# Nanobody binding to the helix and strand face of DndE

The nanobody covered a surface of DndE, a DNA sulfur modification protein from Aquificae, where helices lay beside a short strand. The patch mixed hydrophobic side chains with lysines, glutamines and exposed backbone.

Target sequence: MKFNRIILDKKISQKLFILKGRTGLTPNILCRFGLILSLKDPTVPDPKWYKQDGQELMRHVLLGDLDTILICLFKQRAYRDGVNLKDEKLLLELFRAHINRGAELLYNRIKNLSSIKELIDL

Starting nanobody: QVQLVESGGGLVQAGGSLRLSCVVSGSTFNVYAVGWYRQAPGKQRELVAAIFSDGDTIYVDSVKGRFTISKDNAKKTVYLQMNSLKPEDTADYFCNLEPLTGDYGDVWGQGTQVTVSS

Predicted structure:
Amino acid sequence: MKFNRIILDKKISQKLFILKGRTGLTPNILCRFGLILSLKDPTVPDPKWYKQDGQELMRHVLLGDLDTILICLFKQRAYRDGVNLKDEKLLLELFRAHINRGAELLYNRIKNLSSIKELIDL
Amino acid sequence: QVQLVESGGGLVQAGGSLRLSCVVSGSTFNVYAVGWYRQAPGKQRELVAAIFSDGDTIYVDSVKGRFTISKDNAKKTVYLQMNSLKPEDTADYFCNLEPLTGDYGDVWGQGTQVTVSS
């Protein structure tokens, strides 16, 4: 799968800025965790949900040393979803959708967990 | 290499105002966003406000209507105008930037202390 960069949806970039403050993790690292959450979600994200008007992440920044394993995990999910793995355009669109959806899932999970923990600790 | 220098903190009475400055220096001012963050002792660092390359801004709810983020591209400076200050605004304030492209340096300055007395 060939690409040099991913451009996030602006609303997703804003959520990642909030998460950076809460977690101390940078957007590229947060996107890696988010990708795993999105690949485990049984639903397939729609690429049309997300614009490309946010932060740009170069591939080597986004994936780092995990490039091979993360791409393999994504392609395995795409295969299970019935995607033609020779369709490079569709693969990239779905990969971008999983990155955006994953960051959104991570944002919602961390927000909810923090609220639950506060209630339990009181 | 990009460097950030925060200034403008100090001691102020509740209801008062302060203006923080973040001067960005280095070879290239090529940023997607600049954010102001704050951290009180024993608390998580939290985003306060951010300004994006297209001029859009975001604020957390606790400061909305009281704080204003702005920038001066000619001076490579980002400002945080803090009005109607409350004791709960007491914290170290840090600026941080997100690069426009993927050369990712996570550089923080030493911050500037804001103390709001009741």

At the start, binder Ala33, Ala50, Phe52 and Glu98 surrounded target Phe17. Binder Asn96, Glu98 and Asp106 engaged target Lys20, while binder Asp54 paired with target Lys10. Numbering runs sequentially along each chain, not by an antibody scheme.

All structures and binding changes here were computed from modelled interfaces, not measured. Each mutant of the binder was built on, and compared with, the best design so far, called the baseline.

## CDR1 and its neighbouring loops

Tyr32His with Phe52Ser was predicted to impair binding severely. Tyr32 had rested against target Ser13, Gly54 and Gln55, and Phe52 against target Gln14 and Phe17. The mutant could not be placed reliably, leaving its contacts unknown.

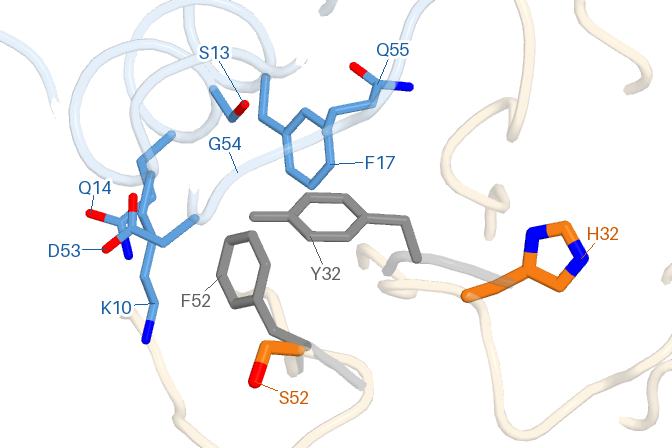
Tyr32His and Phe52Ser overlaid on the baseline pose near target Ser13, Phe17 and Gln55, with old side chains gray, new ones orange and target residues blue. The close-ups each come from a single predicted structure, whose polar contacts are dashed; the text counts only contacts that most of the models share.

Tyr32Asn with Pro99Gly was predicted to be neutral, and the baseline stayed. Asn32 retained only the contact with target Gln55, which Pro99 had grazed and Gly99 did not. The tyrosine ring therefore seemed dispensable.

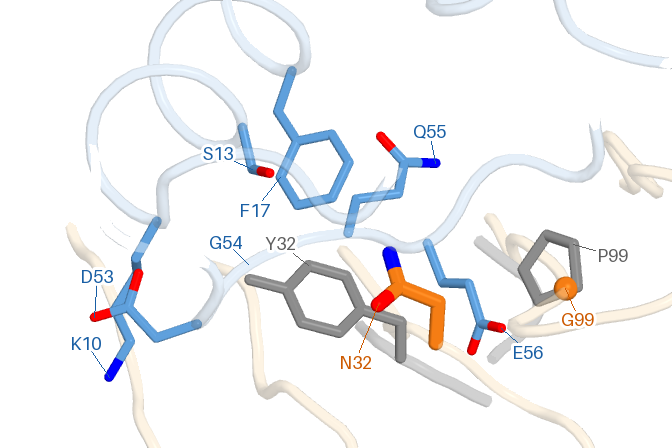
Tyr32Asn and Pro99Gly beside target Ser13, Gly54 and Gln55.

Together, Tyr32Leu and Gly102Ile were predicted to improve binding, and both entered the baseline. Leu32 still touched target Ser13 and Gln55. Where glycine had hardly reached the surface, Ile102 nestled against target Pro27, Gln55, Leu57 and Val61 and made a backbone hydrogen bond with target Glu56, which binder Thr101 now also bonded. Filling this largely hydrophobic patch plausibly helped, although neither mutation was tested alone.

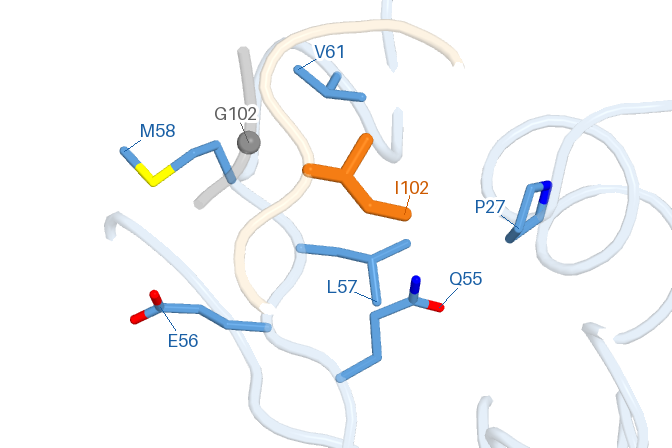
Gly102Ile among target Pro27, Gln55, Glu56, Leu57 and Val61.

## The strand edge and the CDR2 rim

The pair Leu100Lys and Gly105Pro was predicted to be harmful. Lys100 preserved the backbone bond to target Glu56 and added a hydrogen bond to the backbone of target Gly54, while position 105 remained off the target. Packing shifted elsewhere: binder Ile58 reached target Gln14, for example, but Ala50 left target Phe17. These mixed changes offered no clear cause.

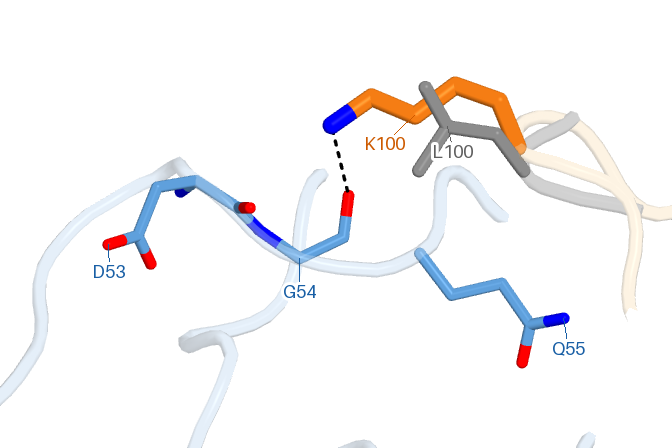
Leu100Lys near target Asp53, Gly54 and Gln55.

Asp56Tyr plus Tyr104Leu was predicted to be beneficial and was carried forward. Position 56 exchanged a salt bridge with target Lys10 for packing against target Gln14, which also gained a hydrogen bond from binder Asp54. Position 104 had no stable target contact in either baseline or mutant. That salt bridge was evidently expendable, but either mutation could have supplied the gain.

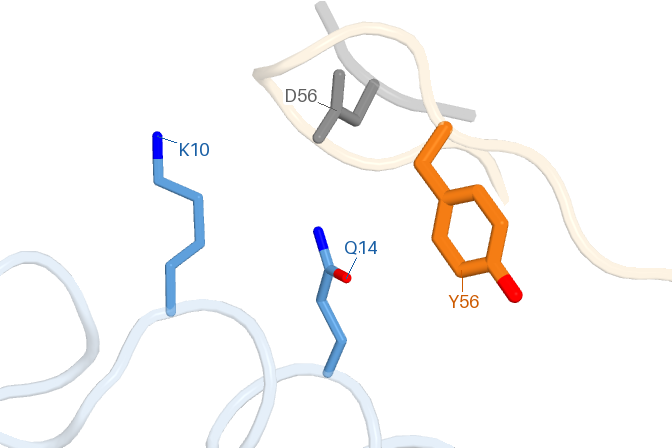
Asp56Tyr beside target Lys10 and Gln14.

## Around target Phe17 and Gln55

Combining Glu98Asp with Ile102Gly was predicted to be strongly deleterious. The shorter Asp98 still met target Phe17 and Lys20 but lost its hydrogen bond to target Gln55. Gly102 held the backbone bond to target Glu56 while giving up all of the isoleucine's packing. The surviving salt bridge and backbone pairing apparently could not compensate.

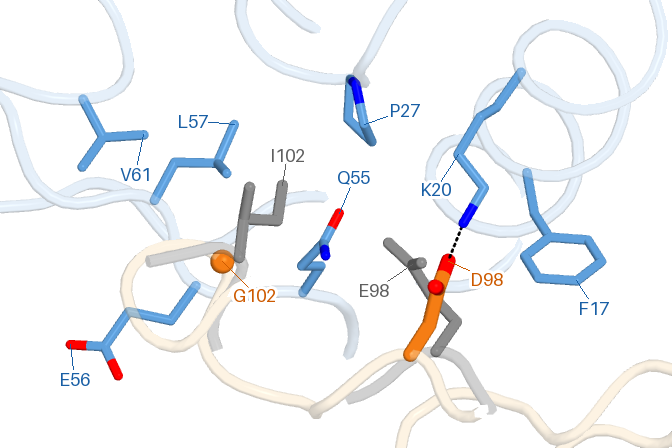
Glu98Asp and Ile102Gly with target Phe17, Lys20, Pro27, Gln55 and Leu57.

Leu32Ala and Phe52Tyr were jointly predicted to be very harmful. Leu32 had covered target Ser13 and Gln55, and Phe52 target Gln14 and Phe17. No dependable model of the complex emerged, so contacts could not show whether the smaller alanine or the added hydroxyl was at fault.

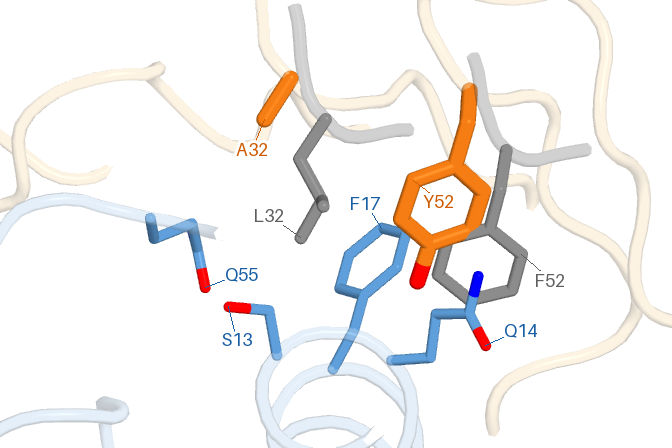
Leu32Ala and Phe52Tyr superimposed on the baseline pose by target Ser13, Gln14, Phe17 and Gln55.

Asp54Asn with Leu100Asn was predicted to impair binding greatly. The nanobody shifted, and Asn54 left target Lys10 and Gln14 for the backbone of target Gly54. Asn100 lost the leucine's contact with target Gln55 and its backbone bond to target Glu56. New contacts formed elsewhere but seemingly did not replace this hold on the strand.

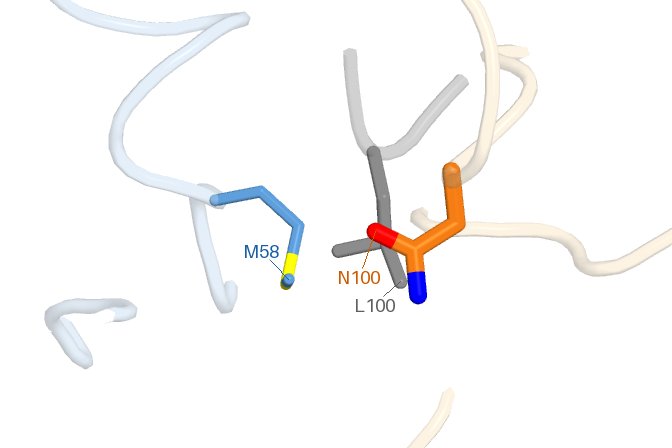
Leu100Asn near target Met58, with the old binder laid onto the new pose.

A mutant carrying Glu98Asp and Leu100Phe was predicted to be highly deleterious. Again the binder moved. Phe100 lay against target Pro27, Gln55 and Leu57, the patch Ile102 used in the baseline, and lost the backbone bond to target Glu56. Asp98 lacked the salt bridge to target Lys20. Hydrophobic contact thus appeared to come at the expense of polar anchors.

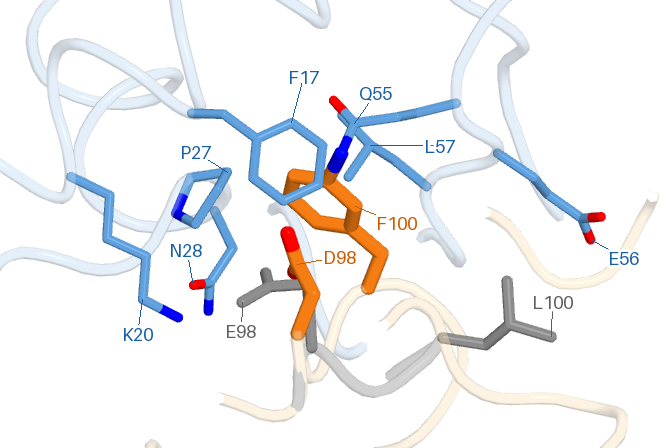
Glu98Asp and Leu100Phe near target Lys20, Pro27, Gln55 and Leu57, with the old binder laid onto the new pose.

## Around target Lys20

Asn96Asp with Leu100Val was predicted to be very harmful. Asp96 formed a salt bridge with target Lys20, which the asparagine had only brushed in this baseline. Val100 kept its backbone bond but no longer reached target Gln55. That loss may have mattered, as may crowding another acid near binder Glu98 and Asp106.

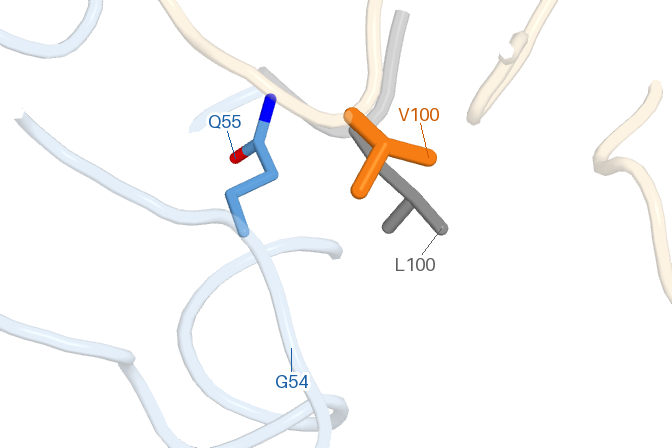
Leu100Val beside target Gly54 and Gln55.

Pairing Phe52Pro with Asn96Asp was predicted to impair binding sharply. The model gave no trustworthy placement to explain this. Proline removed the ring that had covered target Gln14 and Phe17, and may also have distorted the CDR2 backbone.

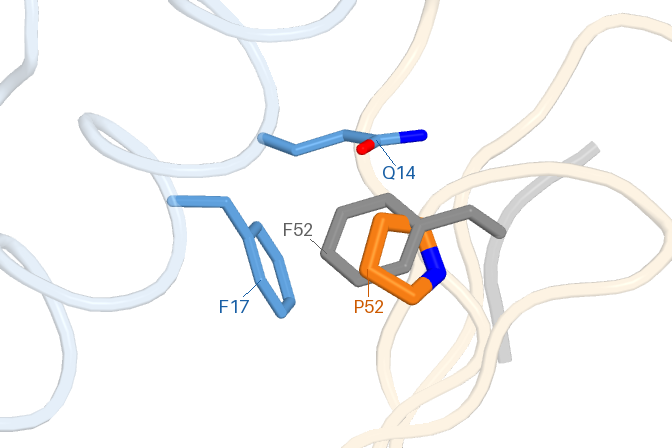
Phe52Pro overlaid on the baseline pose at target Gln14 and Phe17.

Pro99Leu plus Asp106Gln was predicted to be strongly deleterious. Leu99 maintained the backbone hydrogen bond to target Gln55, but uncharged Gln106 lost the salt bridge and scarcely met target Lys20. Binder Tyr37 also came away from target Gly21. The missing charge was a likely cause, though proline's rigidity may have counted too.

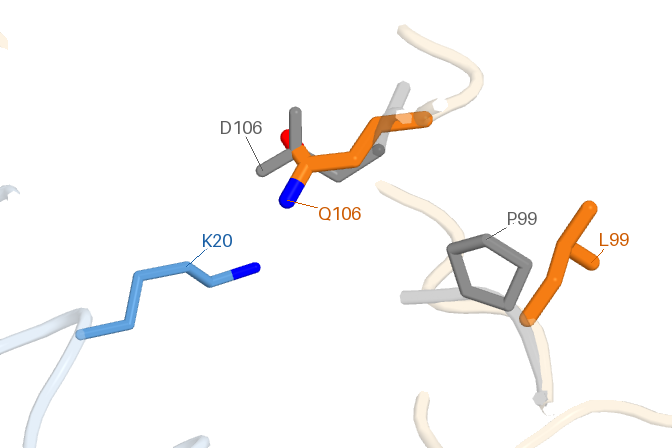
Pro99Leu and Asp106Gln with target Lys20.

## CDR2 on the helix and CDR3 on the strand

Phe52Ile and Thr101Glu together were predicted to impair binding severely. Ile52 touched target Gln14 but not Phe17. Glu101 replaced a hydrogen bond to target Glu56 with a negative charge close to that acid. Lost aromatic packing and charge repulsion could both have contributed.

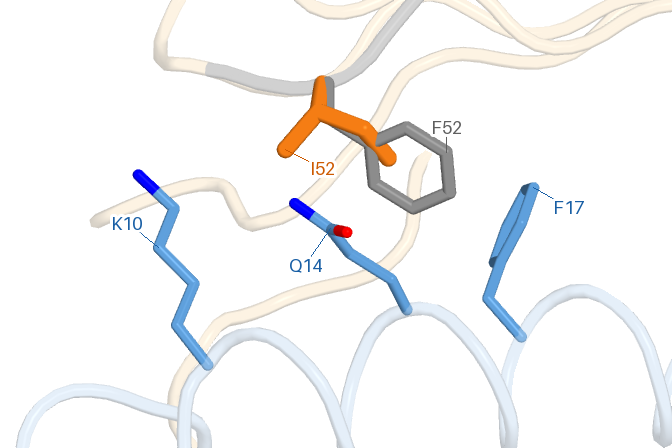
Phe52Ile near target Lys10, Gln14 and Phe17.

Phe52Ala with Ile102Leu was predicted to be highly harmful. Ala52 made no lasting target contact, whereas Leu102 retained the isoleucine's contacts and extended to target Asn28 and Val61. This suggested, without proving, that the missing ring was the larger problem.

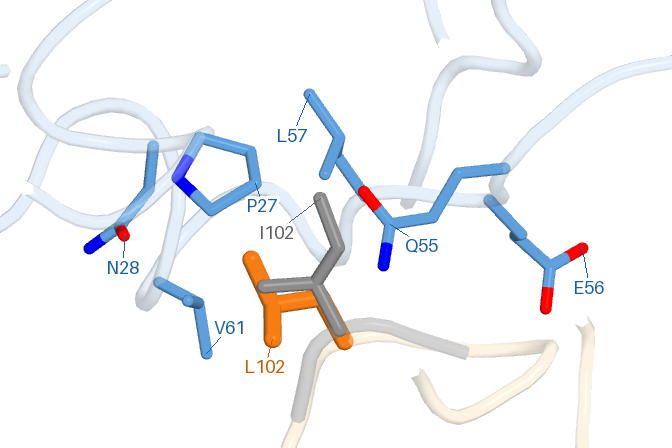
Ile102Leu among target Pro27, Asn28, Gln55, Leu57 and Val61.

The combination of Leu100Met and Asp106Glu was predicted to be helpful and became the baseline. Met100 packed against target Gly54 instead of Gln55 and kept the backbone bond to target Glu56. Glu106 preserved the salt bridge with target Lys20 and also lay against it, perhaps thanks to its longer chain. Binder Asp103 gained a hydrogen bond to the backbone of target Met58, while Thr101 lost its bond to target Glu56.

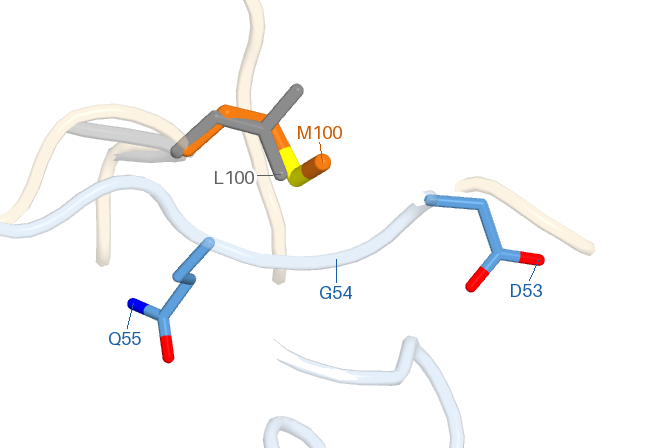
Leu100Met beside target Asp53, Gly54 and Gln55.

## CDR1 and the framework along the helix

Leu32Tyr with Tyr56Ala was predicted to be deleterious. Tyr32 kept the leucine's contacts and added a hydrogen bond to the backbone of target Gln14, while Ala56 lost a faint touch on that residue. Binder Asp54 and Asp103 lost their hydrogen bonds, and Tyr37 left target Gly21. These indirect losses may have outweighed the gains, which included Thr101 bonding target Glu56 again.

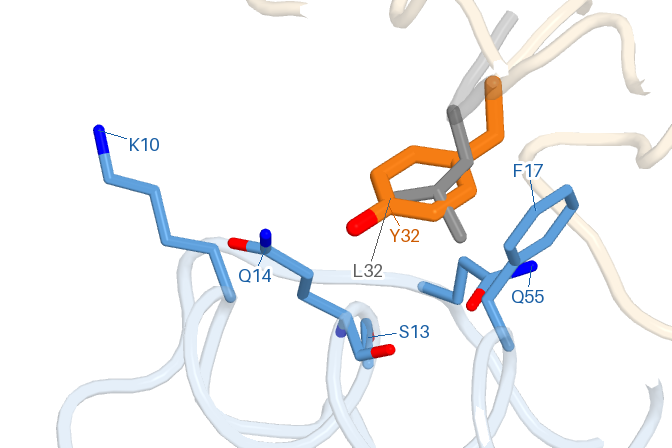
Leu32Tyr near target Ser13, Gln14 and Gln55.

Gly35Asp plus Asn96Ser was predicted to impair binding greatly. Asp35 pressed against target Phe17, which glycine had merely skimmed, and Ser96 lost the hydrogen bond to target Lys20. Binder Ala33 parted from target Phe17, as did Tyr37 and Leu47 from target Gly21. Burying a carboxylate against a nonpolar ring was plausibly costly.

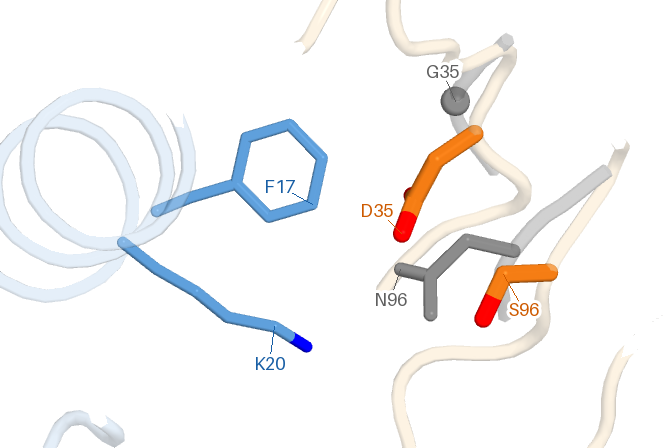
Gly35Asp and Asn96Ser at target Phe17 and Lys20.

## The whole interface

The best design carried Tyr32Leu, Asp56Tyr, Leu100Met, Gly102Ile, Tyr104Leu and Asp106Glu. It was predicted to bind far better than the starting nanobody, and its interface was modelled with confidence.

Final nanobody: QVQLVESGGGLVQAGGSLRLSCVVSGSTFNVLAVGWYRQAPGKQRELVAAIFSDGYTIYVDSVKGRFTISKDNAKKTVYLQMNSLKPEDTADYFCNLEPMTIDLGEVWGQGTQVTVSS

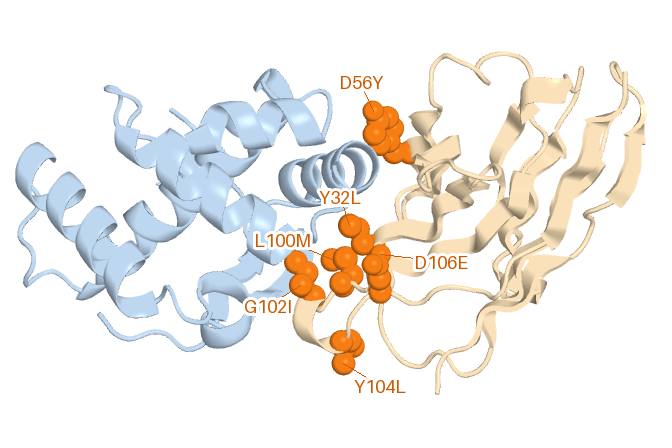
The final complex, with the target pale blue, the binder pale orange and side chains that differ from the start as orange spheres.

Because mutations came in pairs, preferences at single positions remained inferences. Around target Phe17, the predictions favored phenylalanine at binder position 52, with small residues retained at 33, 35 and 50. At target Lys20, they favored glutamate at 98, an acid at 106 and neutral asparagine at 96. Along the strand, they favored methionine or leucine at 100 and a sizeable aliphatic residue such as isoleucine at 102, covering target Pro27 and Leu57. Both positions paired their backbones with target Glu56. At the rim, the preferred design had leucine at 32, tyrosine at 56 and an aspartate at 54 facing target Lys10 and Gln14.

The predictions disfavored mutants that replaced binder Phe52, shortened Glu98, removed the charge at 106, or added acids at 35, 96 or 101. A new salt bridge or hydrogen bond did not ensure better predicted binding when existing packing was lost.